The target is a peptidase A2 domain-containing protein from a Chloroflexota bacterium: MTRRFSGRLSRGGLRPHPELDQVGRPMINLVVASGQRRGQVSFMIDTGADFTIVAPRRTRELFGTEIDYGAVLPSRRLPIAGIGPGTVDTIIQRVGLLMTDDDGAVFRLSQTMLFAVPRTGAAGHWRVPSVLGRDVLRRFELRLSYDPPTVSLILND

The starting design is an 81-residue minibinder: MKILTLEYKGFTVTIIVIDLPAGPPDPELDTPNKIKIIVIVENPKGKITIWFFRKPKDPPFDPAKDVKLQVLDDGELVVRV

Co-folded model of the target and the binder:
């Protein structure tokens, strides 16, 4: 049985130089479920990323505005570099990913992911979207085309 | 703001559609104008809140037409927008 999960190629409206944003970023909407909270996260598909990371705005929506990072067990915290200046604190959390295929059927996946936590007053207000990395992508065939502009994840199960 | 409440297969479902004011750019959304859809699903056992972001559309987002509900084999209600 083949399931297809279509995304979109999205030009970043945040760029001051539209000539550099000609090709679009591959984006896909997934619903992230944590406890009694569920929110849509638009992930940039990134085959260069080892790990899936939810950006700070979505993290705050899923866990609330009162995340006390210092109270999180050290084994569930991971500082990471390479997403901007310095390190970014993340929380390791097992969540549900709800994926609706192109036929409207729902596929559910349990996934341990990283959740970036905003730091007080810093440029930790990320300017990059949440990233869907190889830890999730390895489960799918990724199809990406710019003519016609399409992106999809394919699951043969 | 639009609010729709309905009963669906044993669940009380409240759908709230909010036009978001202009704010700091959101790299996950590809338009400065956006709407937030909040779906609250309740039954006697509990309450789940689900939210989505979409760009504005024409005709405007209609929660009665644009939100699809499905109960899975295990009894969980799933919301599609």

The site is rich in arginine. The binder's fourth strand pairs with the target's Q36 to Q40, a binder loop spanning P25 to D30 lies among the target's R8, R25, R57 and R58, and the binder's last strands reach the target's V106 and R108. Plausible as they may look, all structures and binding effects here are computed, not measured. Each variant is made from the best design so far, the incumbent, and compared with it.

Could you say whether P27W with I48Y favours binding? No, the prediction is unfavourable. The binder's P27 nestles against the target's L14 and R127 to P129, while I48 rests on the target's Q36 and R38. The variant has no reliable placement, so crowding by the larger rings is only a guess.

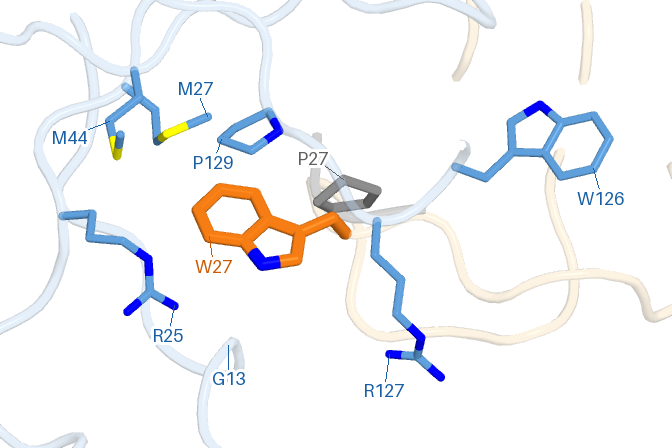
P27W near the target's R25, W126, R127 and P129, with the old side chain gray, the new one orange and target residues blue. Only one of the repeated predictions is pictured each time, with dashes for its possible hydrogen bonds; the description keeps to bonds found in a majority of the models.

Is the effect of F52L with F53W on affinity positive, negative or null? Null, by prediction, so the incumbent stays. Leucine largely gives up F52's contact with the target's Q40, while tryptophan leans on Q40 and keeps the backbone hydrogen bond to it. Gains and losses may cancel.

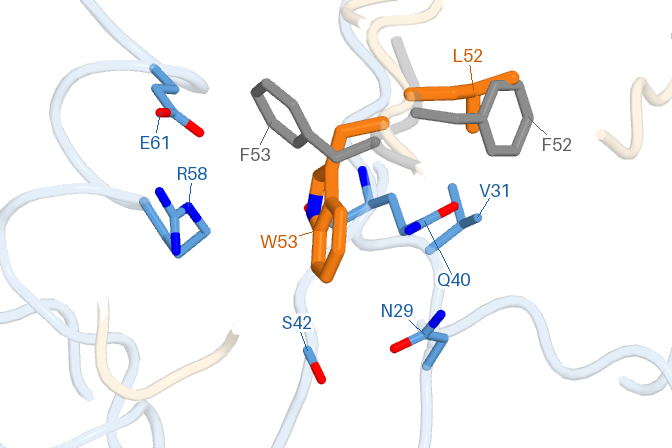
F53W and F52L near the target's V31, Q40 and E61.

If P24D, E28D and D30G were made, would you expect a stronger or weaker binder? Weaker, as modelled. The binder's P24 only grazes the target, but E28 forms a salt bridge with the target's R58 and hydrogen bonds with S42 and S130, and D30 engages the target's R8 and S10. No dependable pose emerges. Shortening one acid and removing the other could undo this network.

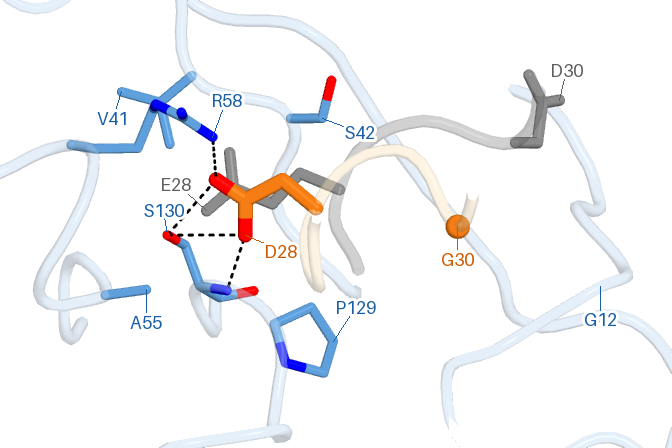
E28D and D30G near the target's G12, S42, R58 and S130.

Might D30K with I50E make this a weaker binder? Yes, it is predicted to be weaker. Lysine puts a positive charge where the binder's D30 pairs with the target's R8, and glutamate replaces an isoleucine lying against the target's R38. Repulsion at position 30 is plausible, but the pose is too uncertain to confirm it.

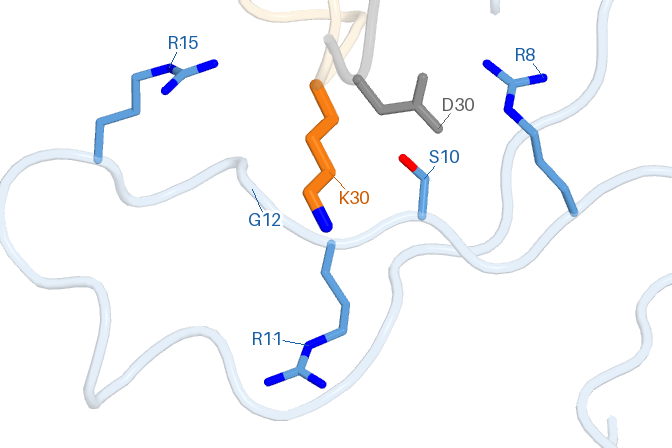
D30K near the target's R8, S10 and R11.

Do P25R, Q70S and E76K reduce affinity? Yes, predicted affinity falls sharply. The binder's P25 backbone hydrogen-bonds to the target's R57, Q70 is peripheral, and E76 forms salt bridges with the target's R38 and R108. The variant cannot be placed with confidence; adding positive charge beside arginines is the likely difficulty.

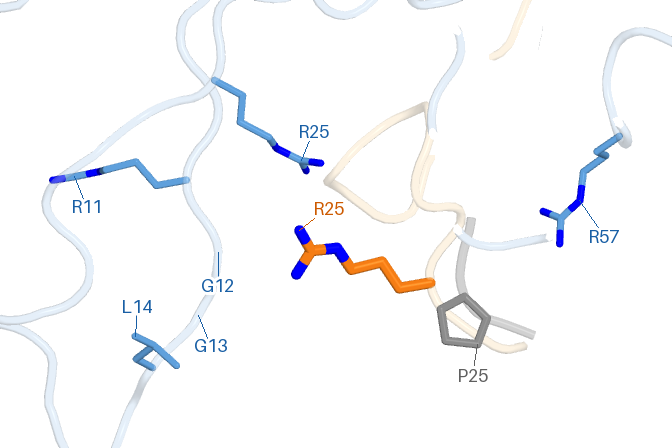
P25R near the target's R11, R25 and R57.

Suppose someone swapped in P24D, K47E and F52Y. Would that be an upgrade? Yes, a large predicted upgrade, and this variant becomes the incumbent. The pose shifts: where F52 lay against the target's Q40, Y52 lies against R37 and makes backbone hydrogen bonds with R38 and Q40, a pairing previously made by the binder's W51. The strand appears to have slid by one residue, and the binder's K36 gains a salt bridge with the target's E61. D24 and E47 make no lasting contact, though their negative charge may suit this positive surface. No single change can claim the gain.

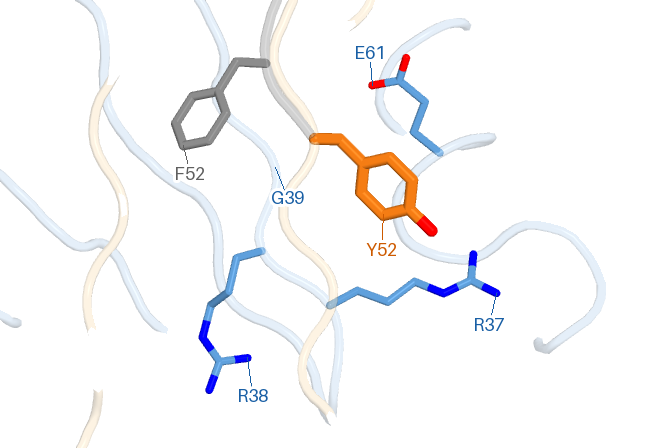
F52Y near the target's R37, R38, G39 and E61, with the old binder laid onto the new pose.

Would you call E28Y with R54D favourable for binding? No, it is computed to be strongly unfavourable. In a different pose, the binder's Y28 keeps a backbone hydrogen bond to the target's R8 and touches R25, but loses glutamate's links to S42, R58 and S130. D54 gives up R54's salt bridge with the target's E61 and finds no replacement.

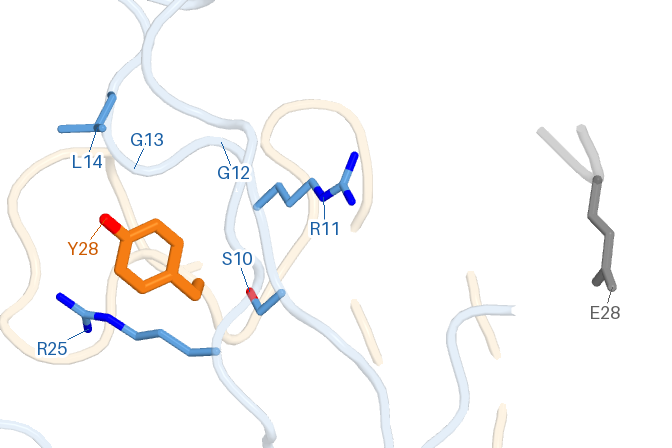
E28Y near the target's S10, G12 and R25, with the old binder laid onto the new pose.

Do F53H, Q70M and V78G have a positive, negative or null effect? Strongly negative, the prediction says. The binder's F53 lies against the target's Q40 and V78 against V106, which Q70 merely brushes. The binder docks differently, and none of the replacements holds a contact. Losing nonpolar surface at 53 and 78 may be responsible.

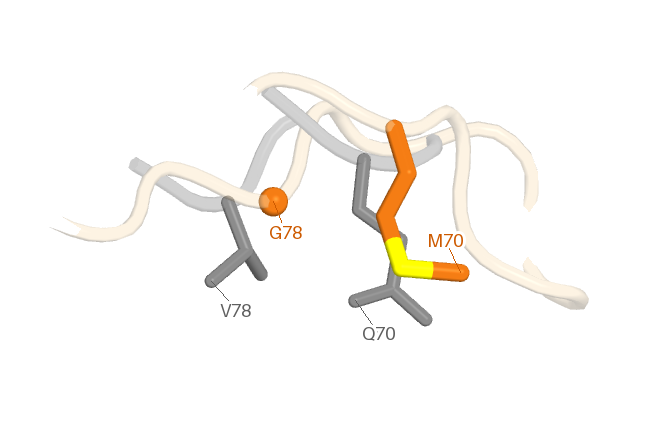
V78G and Q70M, with the old binder laid onto the new pose and no target residue near enough to draw.

With E28D and L72V, is the binder stronger or weaker? Much weaker, as modelled. Both changes shorten a side chain while keeping its character. In the resulting new pose, the binder's D28 loses the network around the target's S42 and R58, and V72 loses leucine's contact with the target's V106. Reach may matter as well as charge.

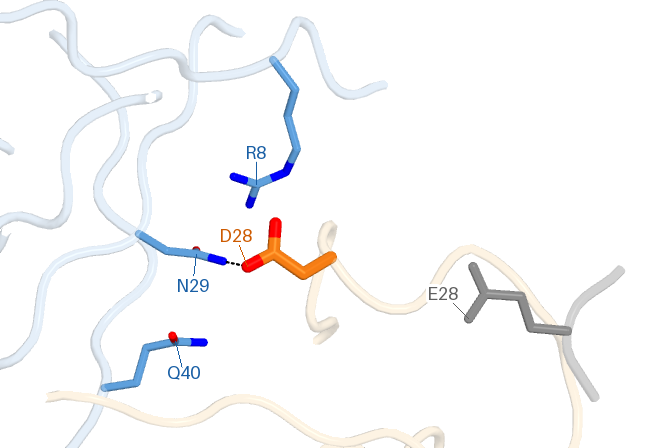
E28D near the target's R8, N29 and Q40, with the old binder laid onto the new pose.

I wonder whether E28Q with E76D weakens binding? Yes, considerably, by prediction. Glutamine keeps the length of the binder's E28 without its charge; aspartate keeps the charge of E76 without its length. The pose shifts and both positions disengage, losing salt bridges to the target's R58, R38 and R108. Either change could be to blame.

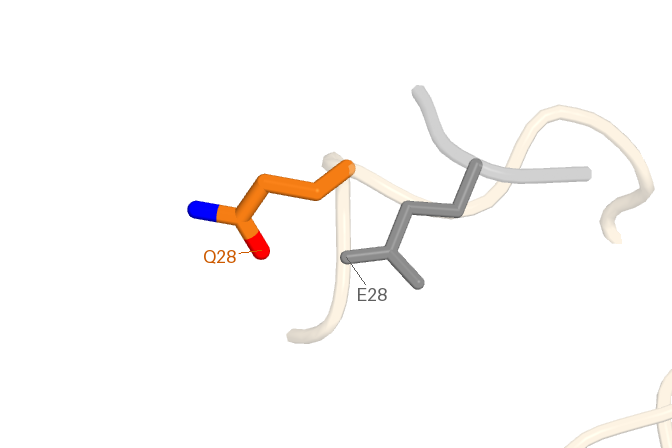
E28Q, with the old binder laid onto the new pose and no target residue near enough to draw.

Does P25D with R54K lower affinity? Yes, computed affinity drops steeply. The binder's D25 gains a salt bridge with the target's R58, where proline had no lasting contact, but K54 loses arginine's bridge to the target's E61 and the binder sits differently. An attractive new charge pair does not guarantee a better interface.

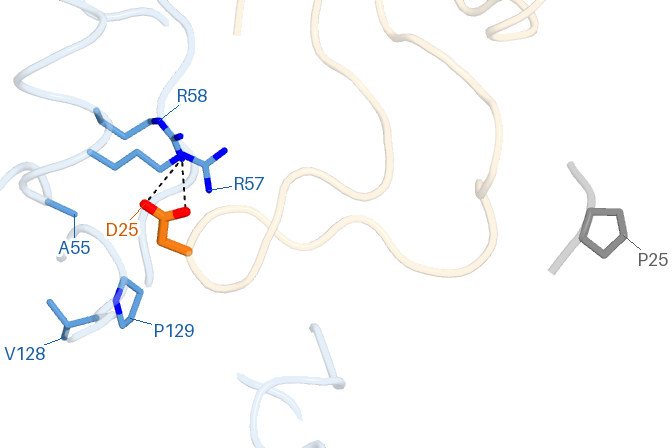
P25D near the target's A55, R57 and R58, with the old binder laid onto the new pose.

Suppose I48V and E76R went in. Is that an upgrade? No, a large predicted downgrade. The binder adopts another pose, with position 48 moving from the fringe of the target's Q36 to V106. R76 has no steady partner, whereas glutamate bridged the target's R38 and R108. As with lysine here, charge reversal is the natural suspect.

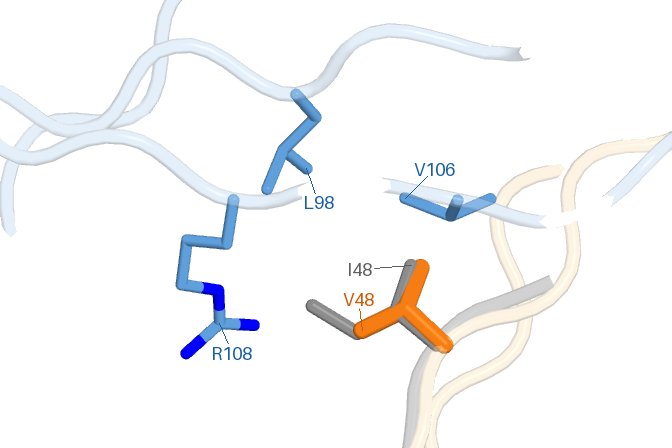
I48V near the target's L98, V106 and R108, with the old binder laid onto the new pose.

Could you say whether I50T with R54Y is favourable? Yes, it is predicted to be, and this is the new incumbent. The binder's T50 preserves the backbone pairing with the target's Q36 and R38. R54 was attracted to the target's E61 but uncomfortably near R58; Y54 rests against both and hydrogen-bonds to E61. A neutral ring with a hydroxyl plausibly suits this mix of charges, although threonine may contribute too.

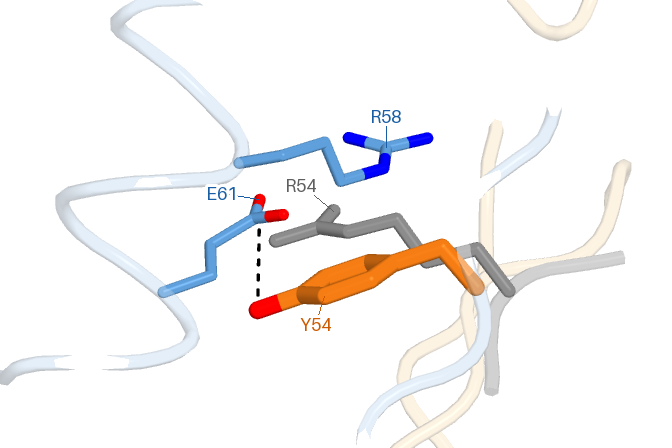
R54Y beside the target's R58 and E61.

Is the effect of P27A with D30R positive, negative or null? Negative, as computed. The binder's A27 still touches the target's R127 and V128 but loses P129 and the backbone bond to R25. R30 trades aspartate's hydrogen bond with the target's S10 for one with G12, and approaches the like-charged R25. The binder's E28 also loses its hold on the target's S42, suggesting a disturbed loop.

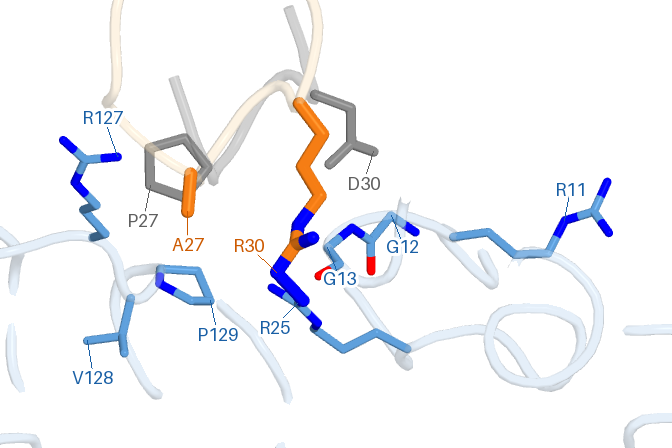
D30R and P27A near the target's G12, R25, R127 and P129.

If D26K and I48H were made, would binding be stronger or weaker? Weaker, the prediction says. The binder's D26 forms a salt bridge with the target's R58; lysine loses it and sits near the positive R57. H48 only skims the target's Q36, as isoleucine did, so the charge reversal is the likelier cause.

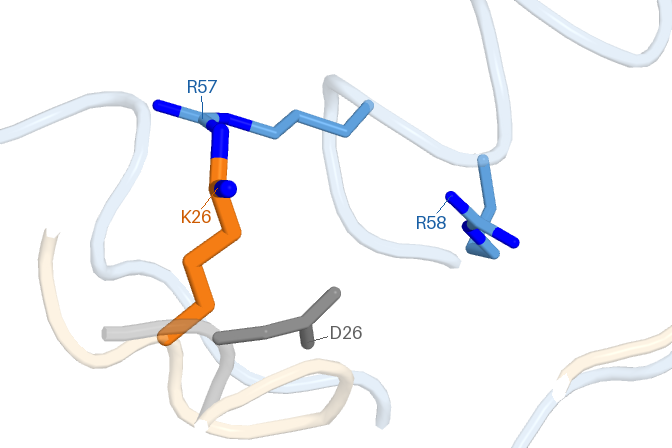
D26K beside the target's R57 and R58.

Might D30P with Y54T make a weaker binder? Yes, far weaker in the model. Proline cannot supply the binder's D30 hydrogen bond to the target's S10, and threonine is probably too short to follow Y54 to the target's R58 and E61. Neither stays in contact, so the loop and the strand both lose support.

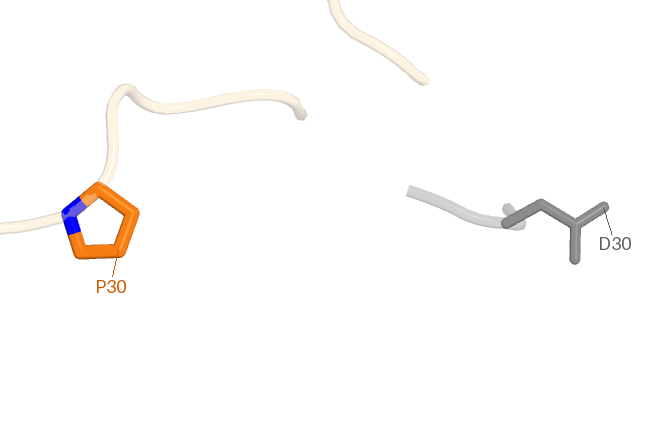
D30P, with the old binder laid onto the new pose and no target residue near enough to draw.

Does D26N with D30Y reduce affinity? Yes, predicted affinity decreases. The binder's N26 loses the salt bridge to the target's R58 and hardly meets R57, while Y30 leaves the target's S10 and G12. The binder's D24 picks up a salt bridge with R57, apparently too little to offset removing these acids.

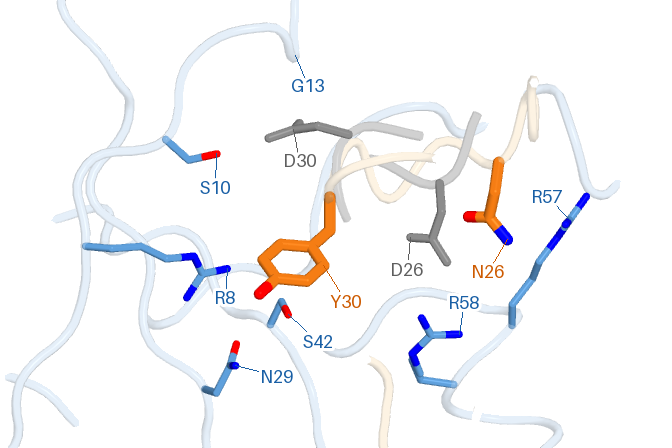
D30Y and D26N near the target's R8, S10, R57 and R58.

Suppose someone swapped in G23D and D24Q. Would that be an upgrade? Yes, a predicted upgrade, and the variant takes over as incumbent. The binder's D24 only brushed the target's R57, and neither new residue holds a contact. Nearby, the binder's E28 settles against the target's A55 to R57, while losing its backbone bond to R8, and P27 leaves V128 and P129. The changes may reshape the loop, but the contacts do not clearly explain the gain.

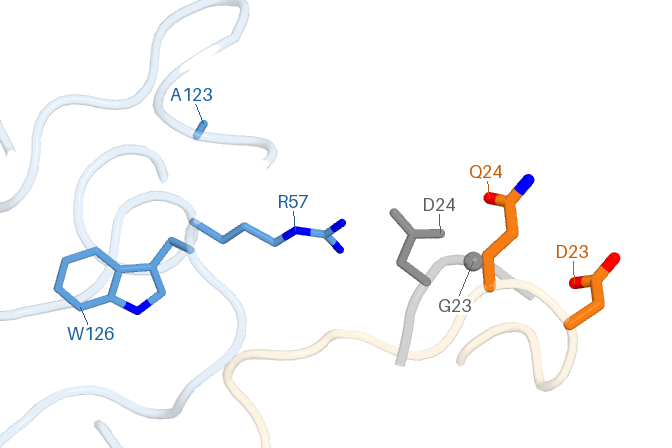
D24Q and G23D near the target's R57, A123 and W126.

This variant is the overall best, carrying G23D, P24Q, K47E, I50T, F52Y and R54Y relative to the start. It has a confidently modelled interface and is predicted to bind far better than the starting design: MKILTLEYKGFTVTIIVIDLPADQPDPELDTPNKIKIIVIVENPKGEITTWYFYKPKDPPFDPAKDVKLQVLDDGELVVRV

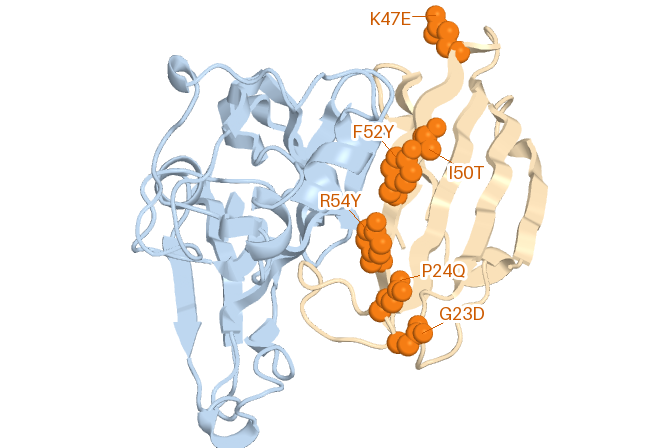
The whole final complex, with the target pale blue, the binder pale orange and side chains that differ from the start as orange spheres.

For this target, the predictions favour a binder strand that pairs with the target's Q36 to Q40 through the backbones of positions 50 and 52. Large side chains line that strand: W51 against the target's V31, R38 and L98, Y52 against R37 and E61, F53 against Q40, and Y54, neutral and able to hydrogen-bond, against R58 and E61.

Around the strand, they favour acids facing arginines: the binder's D26 and E28 at the target's R57 and R58, D30 at R8 and S10, and D74 and E76 at R108, with E76 also reaching R38. The binder's K36 answers the target's acidic E61, and P27 rests against R127. Every variant replacing P27, D26, E28, D30 or E76 fares worse, so the predictions argue against reversing or removing those charges, shortening the glutamates or exchanging that proline. Because the changes always come in groups, these preferences for individual positions remain inferences.